The target was a DUF2853 family protein from Hyphomicrobiales: MSYPTYDLEKCLADIERFDSHPDRGAVERLTHYLLPTIQNHDAQFVATSEEQEVTYVEEKWAQDRLGASASAAHEAVAHVARQMKDTHNKSRITFYYLVAKKLGKLGAIPG

The starting design was an 83-residue helical minibinder: MSAAERSALEAERFIIASDIQNLRLLRRLRKLKRAGRDTTRLEREVRRARRITRELEEEYRGSPHYPEVERVYEDFVRELRRQ

The predicted pose of the binder on its target:
């Protein structure tokens, strides 16, 4: 069964805007992990101006999945939001990847 | 990875999808309220979606069986599409 809403090379190209040498294996695992989520077009993006969306990434991704402390999670998410400040539509895959990278947790991405 | 671990991971993937959809519904609700539009129907849909999400979470904690979690998720998606 093919995955009609997922293009690994596009994901890598978008991540390369912020990481000159993306960890391809981590990106593959992450896209698979988020595949049900990104079936909805609106969910393909993170609205960093929305406190609830930022808090969700901090708590469910950085803390619960990746094992970061609350303070490290907050700092990493804030850092990535600033890193992507000039990108209007912030890809959820790119955002989650950069948070994991900032935390040193690319290897913890499940899959 | 064990079969149980794979099943738990699959359930987690669907719970995340459900959670994020609920966040997007709430965002739409806030926009309608700000615009002074009637929100009664959307408020009902948000409450239903949150109940379904909670059911997914309970199923995940109580059972690692992926097919049952997937069925609950499919019902959740169907409920969200019934606007």
């Amino acid at each position: 069964m093919s995955y009609p809403t997922y293009d690994l090379e596009k994901c890598l190209a978008d991540i390369e805007r912020f990481d000159s040498h993306p960890d391809r294996g981590a990106v593959e695992r992450l896209t698979h992990y988020l595949l049900p989520t990104i079936q909805n077009h609106d969910a393909q993006f993170v609205a960093t101006s929305e406190e609830q969306e930022v808090t969700y990434v901090e708590e469910k991704w950085a803390q619960d999945r990746l094992g970061a402390s609350a303070s490290a999670a907050h700092e990493a998410v804030a850092h990535v939001a600033r890193q992507m400040k000039d990108t209007h539509n912030k890809s959820r895959i790119t955002f989650y990847y950069l948070v994991a990278k900032k935390l040193g947790k690319l290897g913890a991405i499940p899959g | 990875m064990s079969a149980a671990e794979r099943s738990a991971l699959e359930a987690e993937r669907f719970i995340i999808a459900s959670d994020i959809q609920n966040l997007r519904l709430l965002r739409r609700l806030r926009k309608l309220k700000r615009a002074g539009r009637d929100t009664t129907r959307l408020e009902r849909e948000v409450r239903r979606a949150r109940r379904i999400t909670r059911e997914l979470e309970e199923e995940y904690r109580g059972s690692p069986h992926y097919p049952e979690v997937e069925r609950v998720y499919e019902d959740f998606v169907r409920e969200l599409r019934r606007q």

The binder's first helix lay across a largely helical site. At one end, binder L9, E12 and R13 gathered around target Y33. In the middle, binder A17 and I20 faced a surface formed by target P36, T37, A43 and Y56. At the other end, binder arginines met the target's acidic D42, E50 and E53. All structures and binding effects described here, however plausible, were computed rather than measured.

Round 1 introduced I20V/Y60K/V77M and was predicted to improve binding. Valine, one carbon smaller than isoleucine, kept the contacts with target T37, A43, Y56 and R92. Binder positions 60, in a loop, and 77, in helix 3, had no lasting target contact before or after, but binder Y73 now rested against target N40. No substitution could be credited alone, and all three entered the baseline, the best design so far.

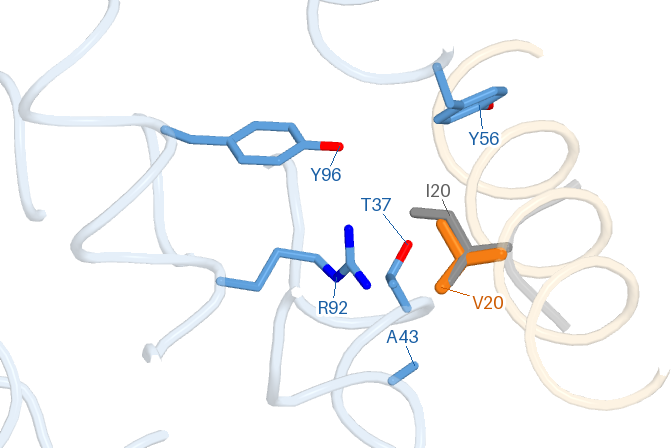
I20V beside target T37, A43, Y56 and R92, with the old side chain gray, the new one orange and target residues blue. Only one of the repeated predictions is pictured each time, with dashes for its possible hydrogen bonds; the text follows the consensus of the predictions, so the two can differ.

In round 2, E12I/R13L made the design far less likely to bind, by the model, and left it without a reliable pose. Binder E12 had hydrogen-bonded to target Y33 and formed a salt bridge with target R65, while binder R13 had bonded to the backbone of target H32. Hydrocarbon side chains can do none of this, which probably explained the loss.

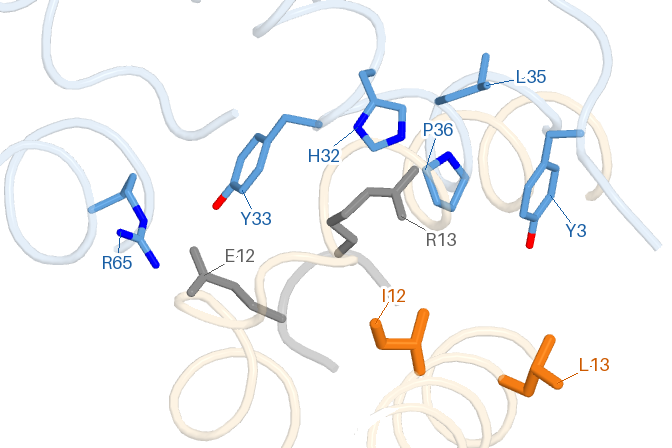
E12I/R13L laid onto the earlier pose, near target H32, Y33, P36 and R65.

Round 3 tried R24K/R28Y, and predicted binding was essentially unchanged. Lysine preserved the salt bridge to target E53 and bonded to the backbone of target F45 as well as D42, but sat near the like charge of target R92. Tyrosine replaced a salt bridge to target D42 with a hydrogen bond and packing. Gains and losses may have cancelled, and the baseline stood.

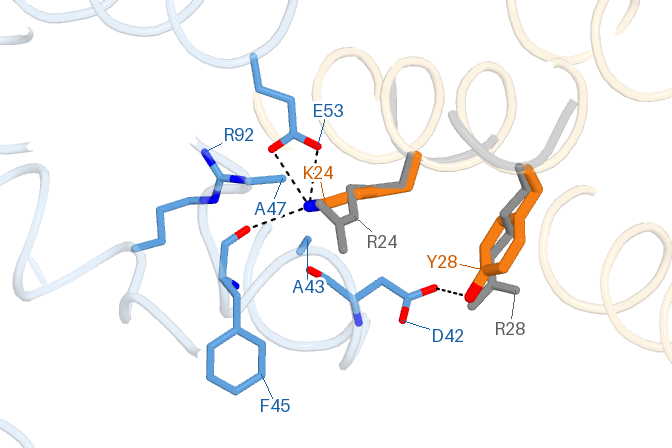
R24K/R28Y with target D42, F45, E53 and R92.

With F14M/V20A in round 4, predicted binding was sharply reduced, and the binder could not be placed with confidence. Binder F14 had touched target Y3 and P36, and binder V20 had occupied the middle of the site. Alanine may have been too small to fill that space, although losing the aromatic ring could also have mattered.

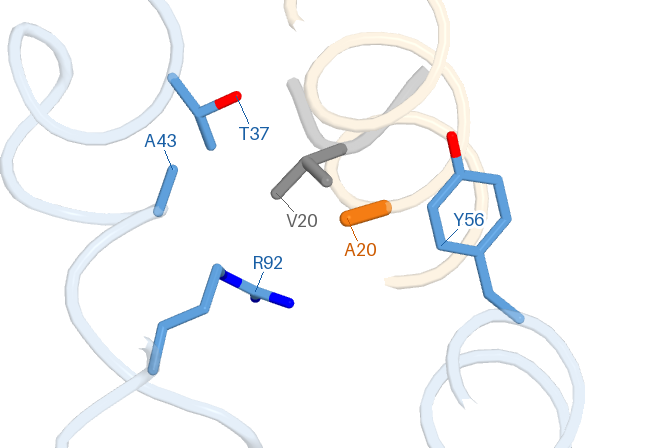
V20A laid onto the earlier pose, among target T37, A43, Y56 and R92.

Round 5, R28L/R30D/E57M, was predicted to impair binding greatly. Binder R28, R30 and E57 lost their salt bridges to target D42, E50 and K60, respectively, and only the methionine, in helix 2, still grazed its partner. Removing positive charges and adding a negative one beside an acidic patch was a likely cause.

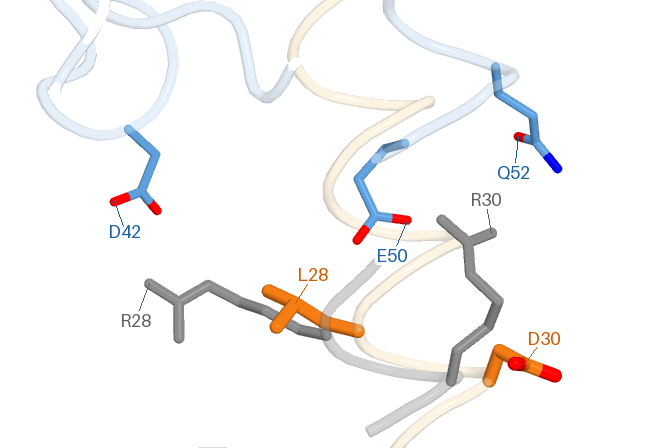
R28L and R30D with target D42, E50 and Q52.

The round 6 variant, L9F/E12D/D19Y, was predicted to bind far more weakly and had no dependable pose. Binder L9 had lain against target Y33 and P110, while binder E12 and D19 had hydrogen-bonded to target Y33 and Y56, respectively. The new rings may have crowded the interface, but their effects could not be separated from that of the shorter acid.

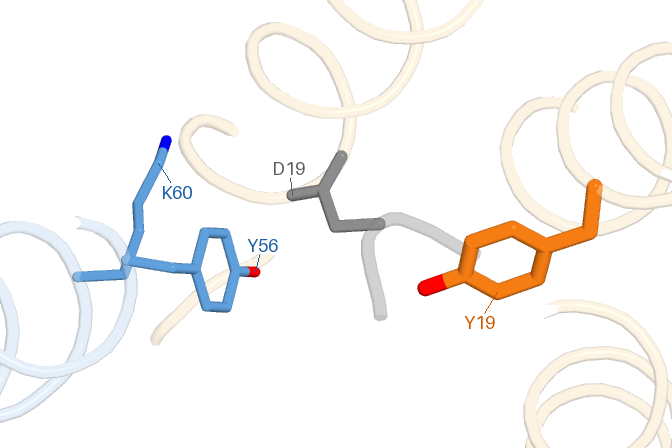
D19Y laid onto the earlier pose, near target Y56 and K60.

Round 7 brought I16V/L56M, and the design was predicted to bind more tightly. Binder I16 had packed against target Y33, whereas valine only brushed target Y33, L34, T37 and Y56. Binder position 56, in helix 2, made no stable target contact either way. The contacts did not explain the gain. Both substitutions joined the baseline.

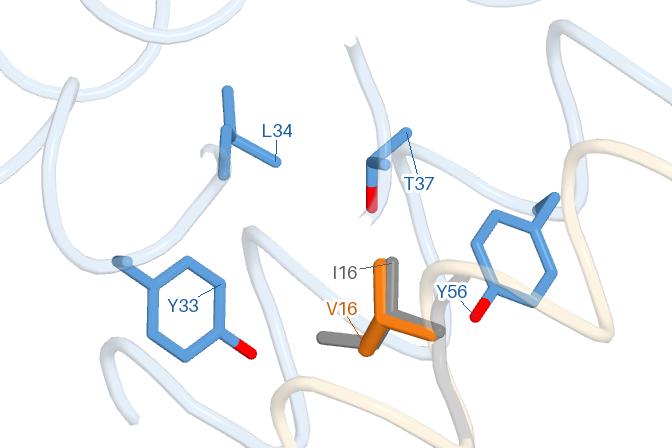
I16V with target Y33, L34, T37 and Y56.

In round 8, S2T/F14Y/E74R left predicted binding about the same and was not kept. Tyrosine lay against target P36 as phenylalanine had, consistent with the way aromatic rings stack on proline. Binder positions 2 and 74 stayed off the interface, and a hydrogen bond from binder Q21 to target N40 disappeared at no evident net cost.

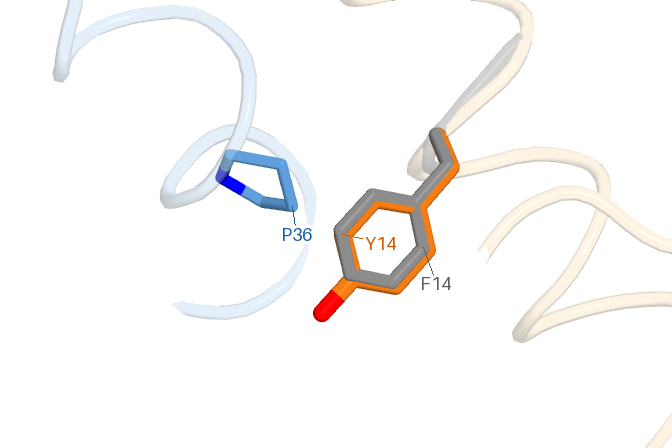
F14Y beside target P36.

Round 9 tested E12Y/A17L, which was predicted to impair binding severely and gave no trustworthy pose. Tyrosine removed the charge that had paired with target R65. Binder A17 had sat against target P36 and T37, with a backbone hydrogen bond to the latter, so leucine may also have been awkward to accommodate.

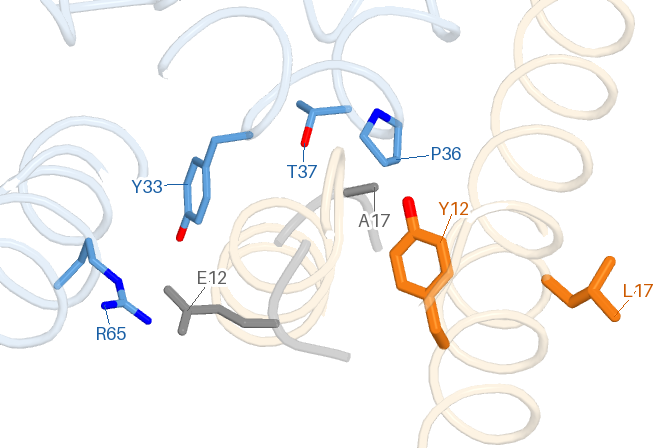
E12Y/A17L laid onto the earlier pose, near target Y33, P36, T37 and R65.

After F14Y/R51A in round 10, predicted binding was much as before, and the baseline stayed. The ring again met target P36, and binder position 51 had no persistent target contact, although binder R27 stopped touching target A47. Either aromatic residue seemed acceptable at binder position 14.

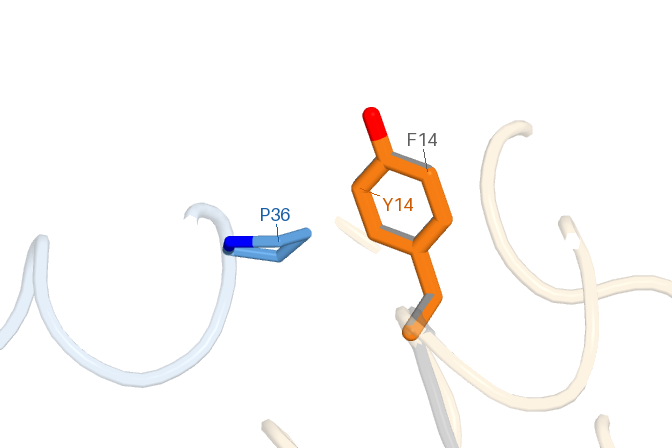
F14Y with target P36.

Round 11, A4R/E74R, made no appreciable difference to predicted binding and was set aside. Neither position engaged the target before or after, suggesting that extra positive charge did little without a partner.

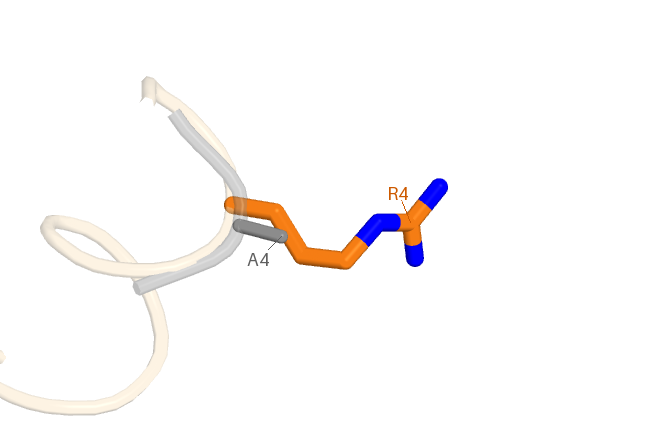
A4R, with no target residue near enough to draw.

Round 12 combined E12Y/Y66L and was far less likely to bind, by the model, which found no convincing pose. The acid facing target R65 was removed, as was the helix 3 tyrosine that had hydrogen-bonded to the backbone of target P36. Every variant lacking an acid at binder position 12 had fared badly, though always alongside another substitution.

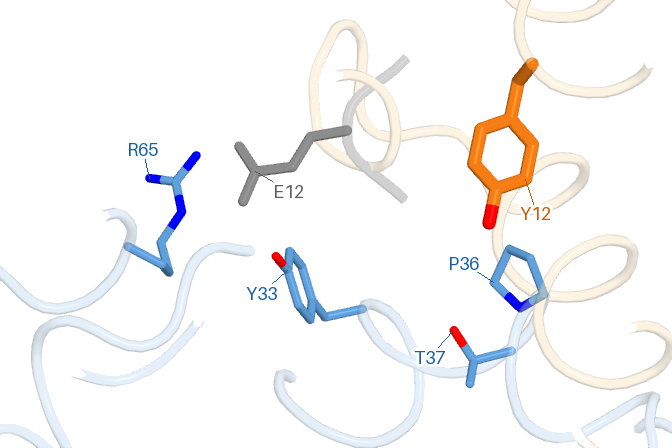
E12Y laid onto the earlier pose, near target Y33 and R65.

In round 13, M56R/E79R greatly reduced predicted binding. Neither position held a target contact before or after, yet the binder adopted a different pose. The contacts offered no explanation, though the new charges may have disturbed the packing of the binder's own helices.

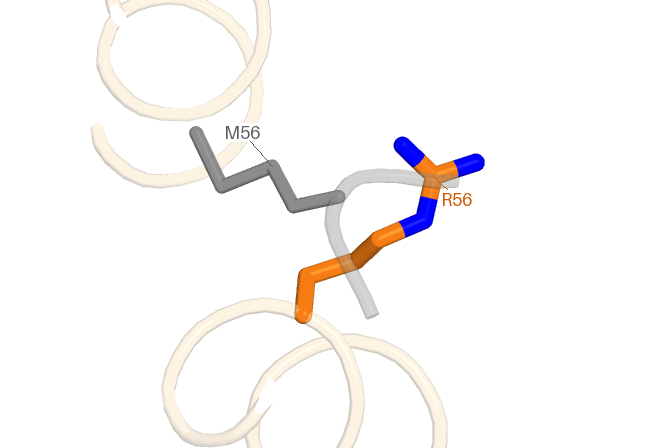
M56R, with the old binder laid onto the new pose and no target residue near enough to draw.

Round 14 paired A4R/R78A, and predicted binding was roughly unchanged. Both positions remained clear of the interface, which probably explained their tolerance, and the baseline was retained.

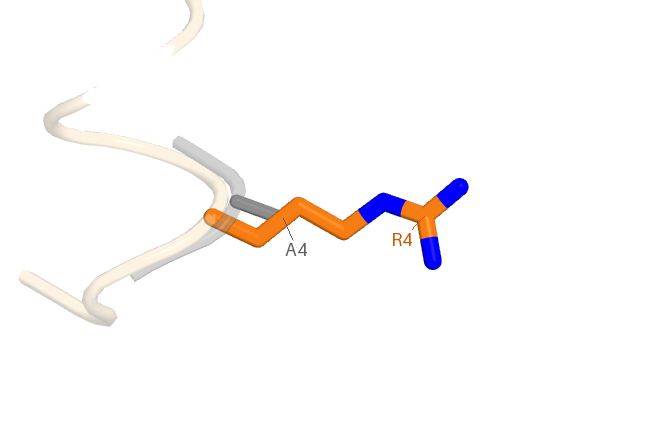
A4R, too far from the target for any of its residues to be drawn.

The round 15 variant, R13K/A17W/R27Y, was predicted to bind more weakly. Lysine lost the hydrogen bond to the backbone of target H32, and tyrosine lost the salt bridge to target E50. Tryptophan kept alanine's contacts, so bulk there did not preclude docking, but binder F14 and V20 parted from target P36 and Y56, respectively. These losses apparently outweighed gains such as a salt bridge from binder R24 to target D42.

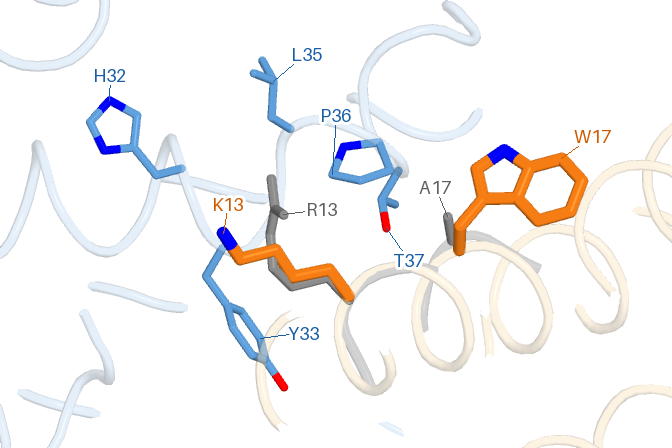
R13K and A17W with target H32, Y33, P36 and T37.

Round 16 introduced E12D/Y73L and was predicted to impair binding. Aspartate kept the bonds to target Y33 and R65, whereas leucine lost tyrosine's packing against target N40 and D42 and its hydrogen bond to the latter. The pose shifted, separating binder L9 from target P110 and binder V20 from target Y56. The shorter acid, the lost helix 3 support or both could have been responsible.

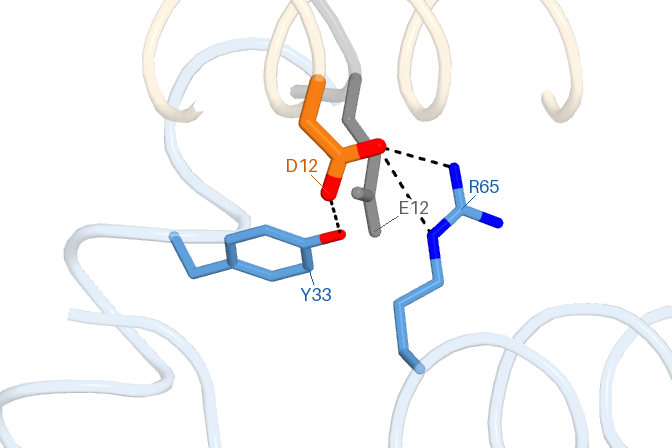
E12D with target Y33 and R65.

The best design overall came from round 7 and carried I16V/I20V/L56M/Y60K/V77M: MSAAERSALEAERFIVASDVQNLRLLRRLRKLKRAGRDTTRLEREVRRARRITREMEEEKRGSPHYPEVERVYEDFMRELRRQ

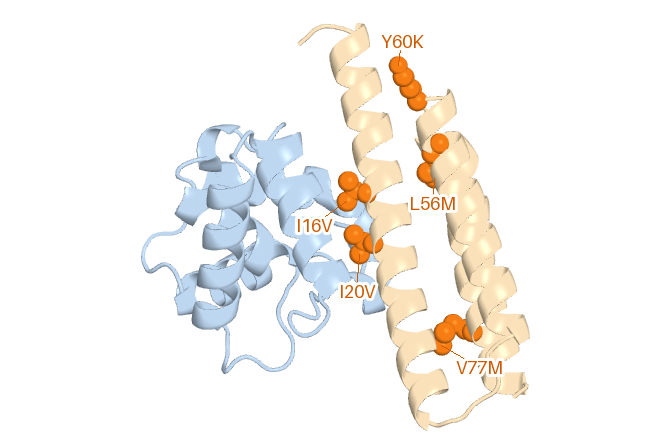
The final complex, with the target pale blue, the binder pale orange and side chains that differ from the start as orange spheres.

For this target, the predictions favored a helix whose chemistry changed along its length. At one end, they favored glutamate at binder position 12 for target Y33 and R65, flanked by leucine at 9, arginine at 13 and phenylalanine or tyrosine at 14. In the middle, they favored compact nonpolar residues, with valine at binder positions 16 and 20 and alanine at 17, beside an aspartate at 19 for target Y56. At the other end, positive side chains at binder positions 24, 27, 28 and 30 matched target D42, E50 and E53, although a hydrogen-bonding tyrosine at 28 was tolerated alongside lysine at 24. Binder Y66 and Y73 added hydrogen bonds from helix 3.

Because substitutions always came in groups, each preference remained an inference. Taken together, the predictions argued against removing the acid at binder position 12, shrinking 20 to alanine, adding bulk at 9, 17 or 19, replacing the helix 3 tyrosines with leucine, or placing negative charge opposite the target's acidic patch.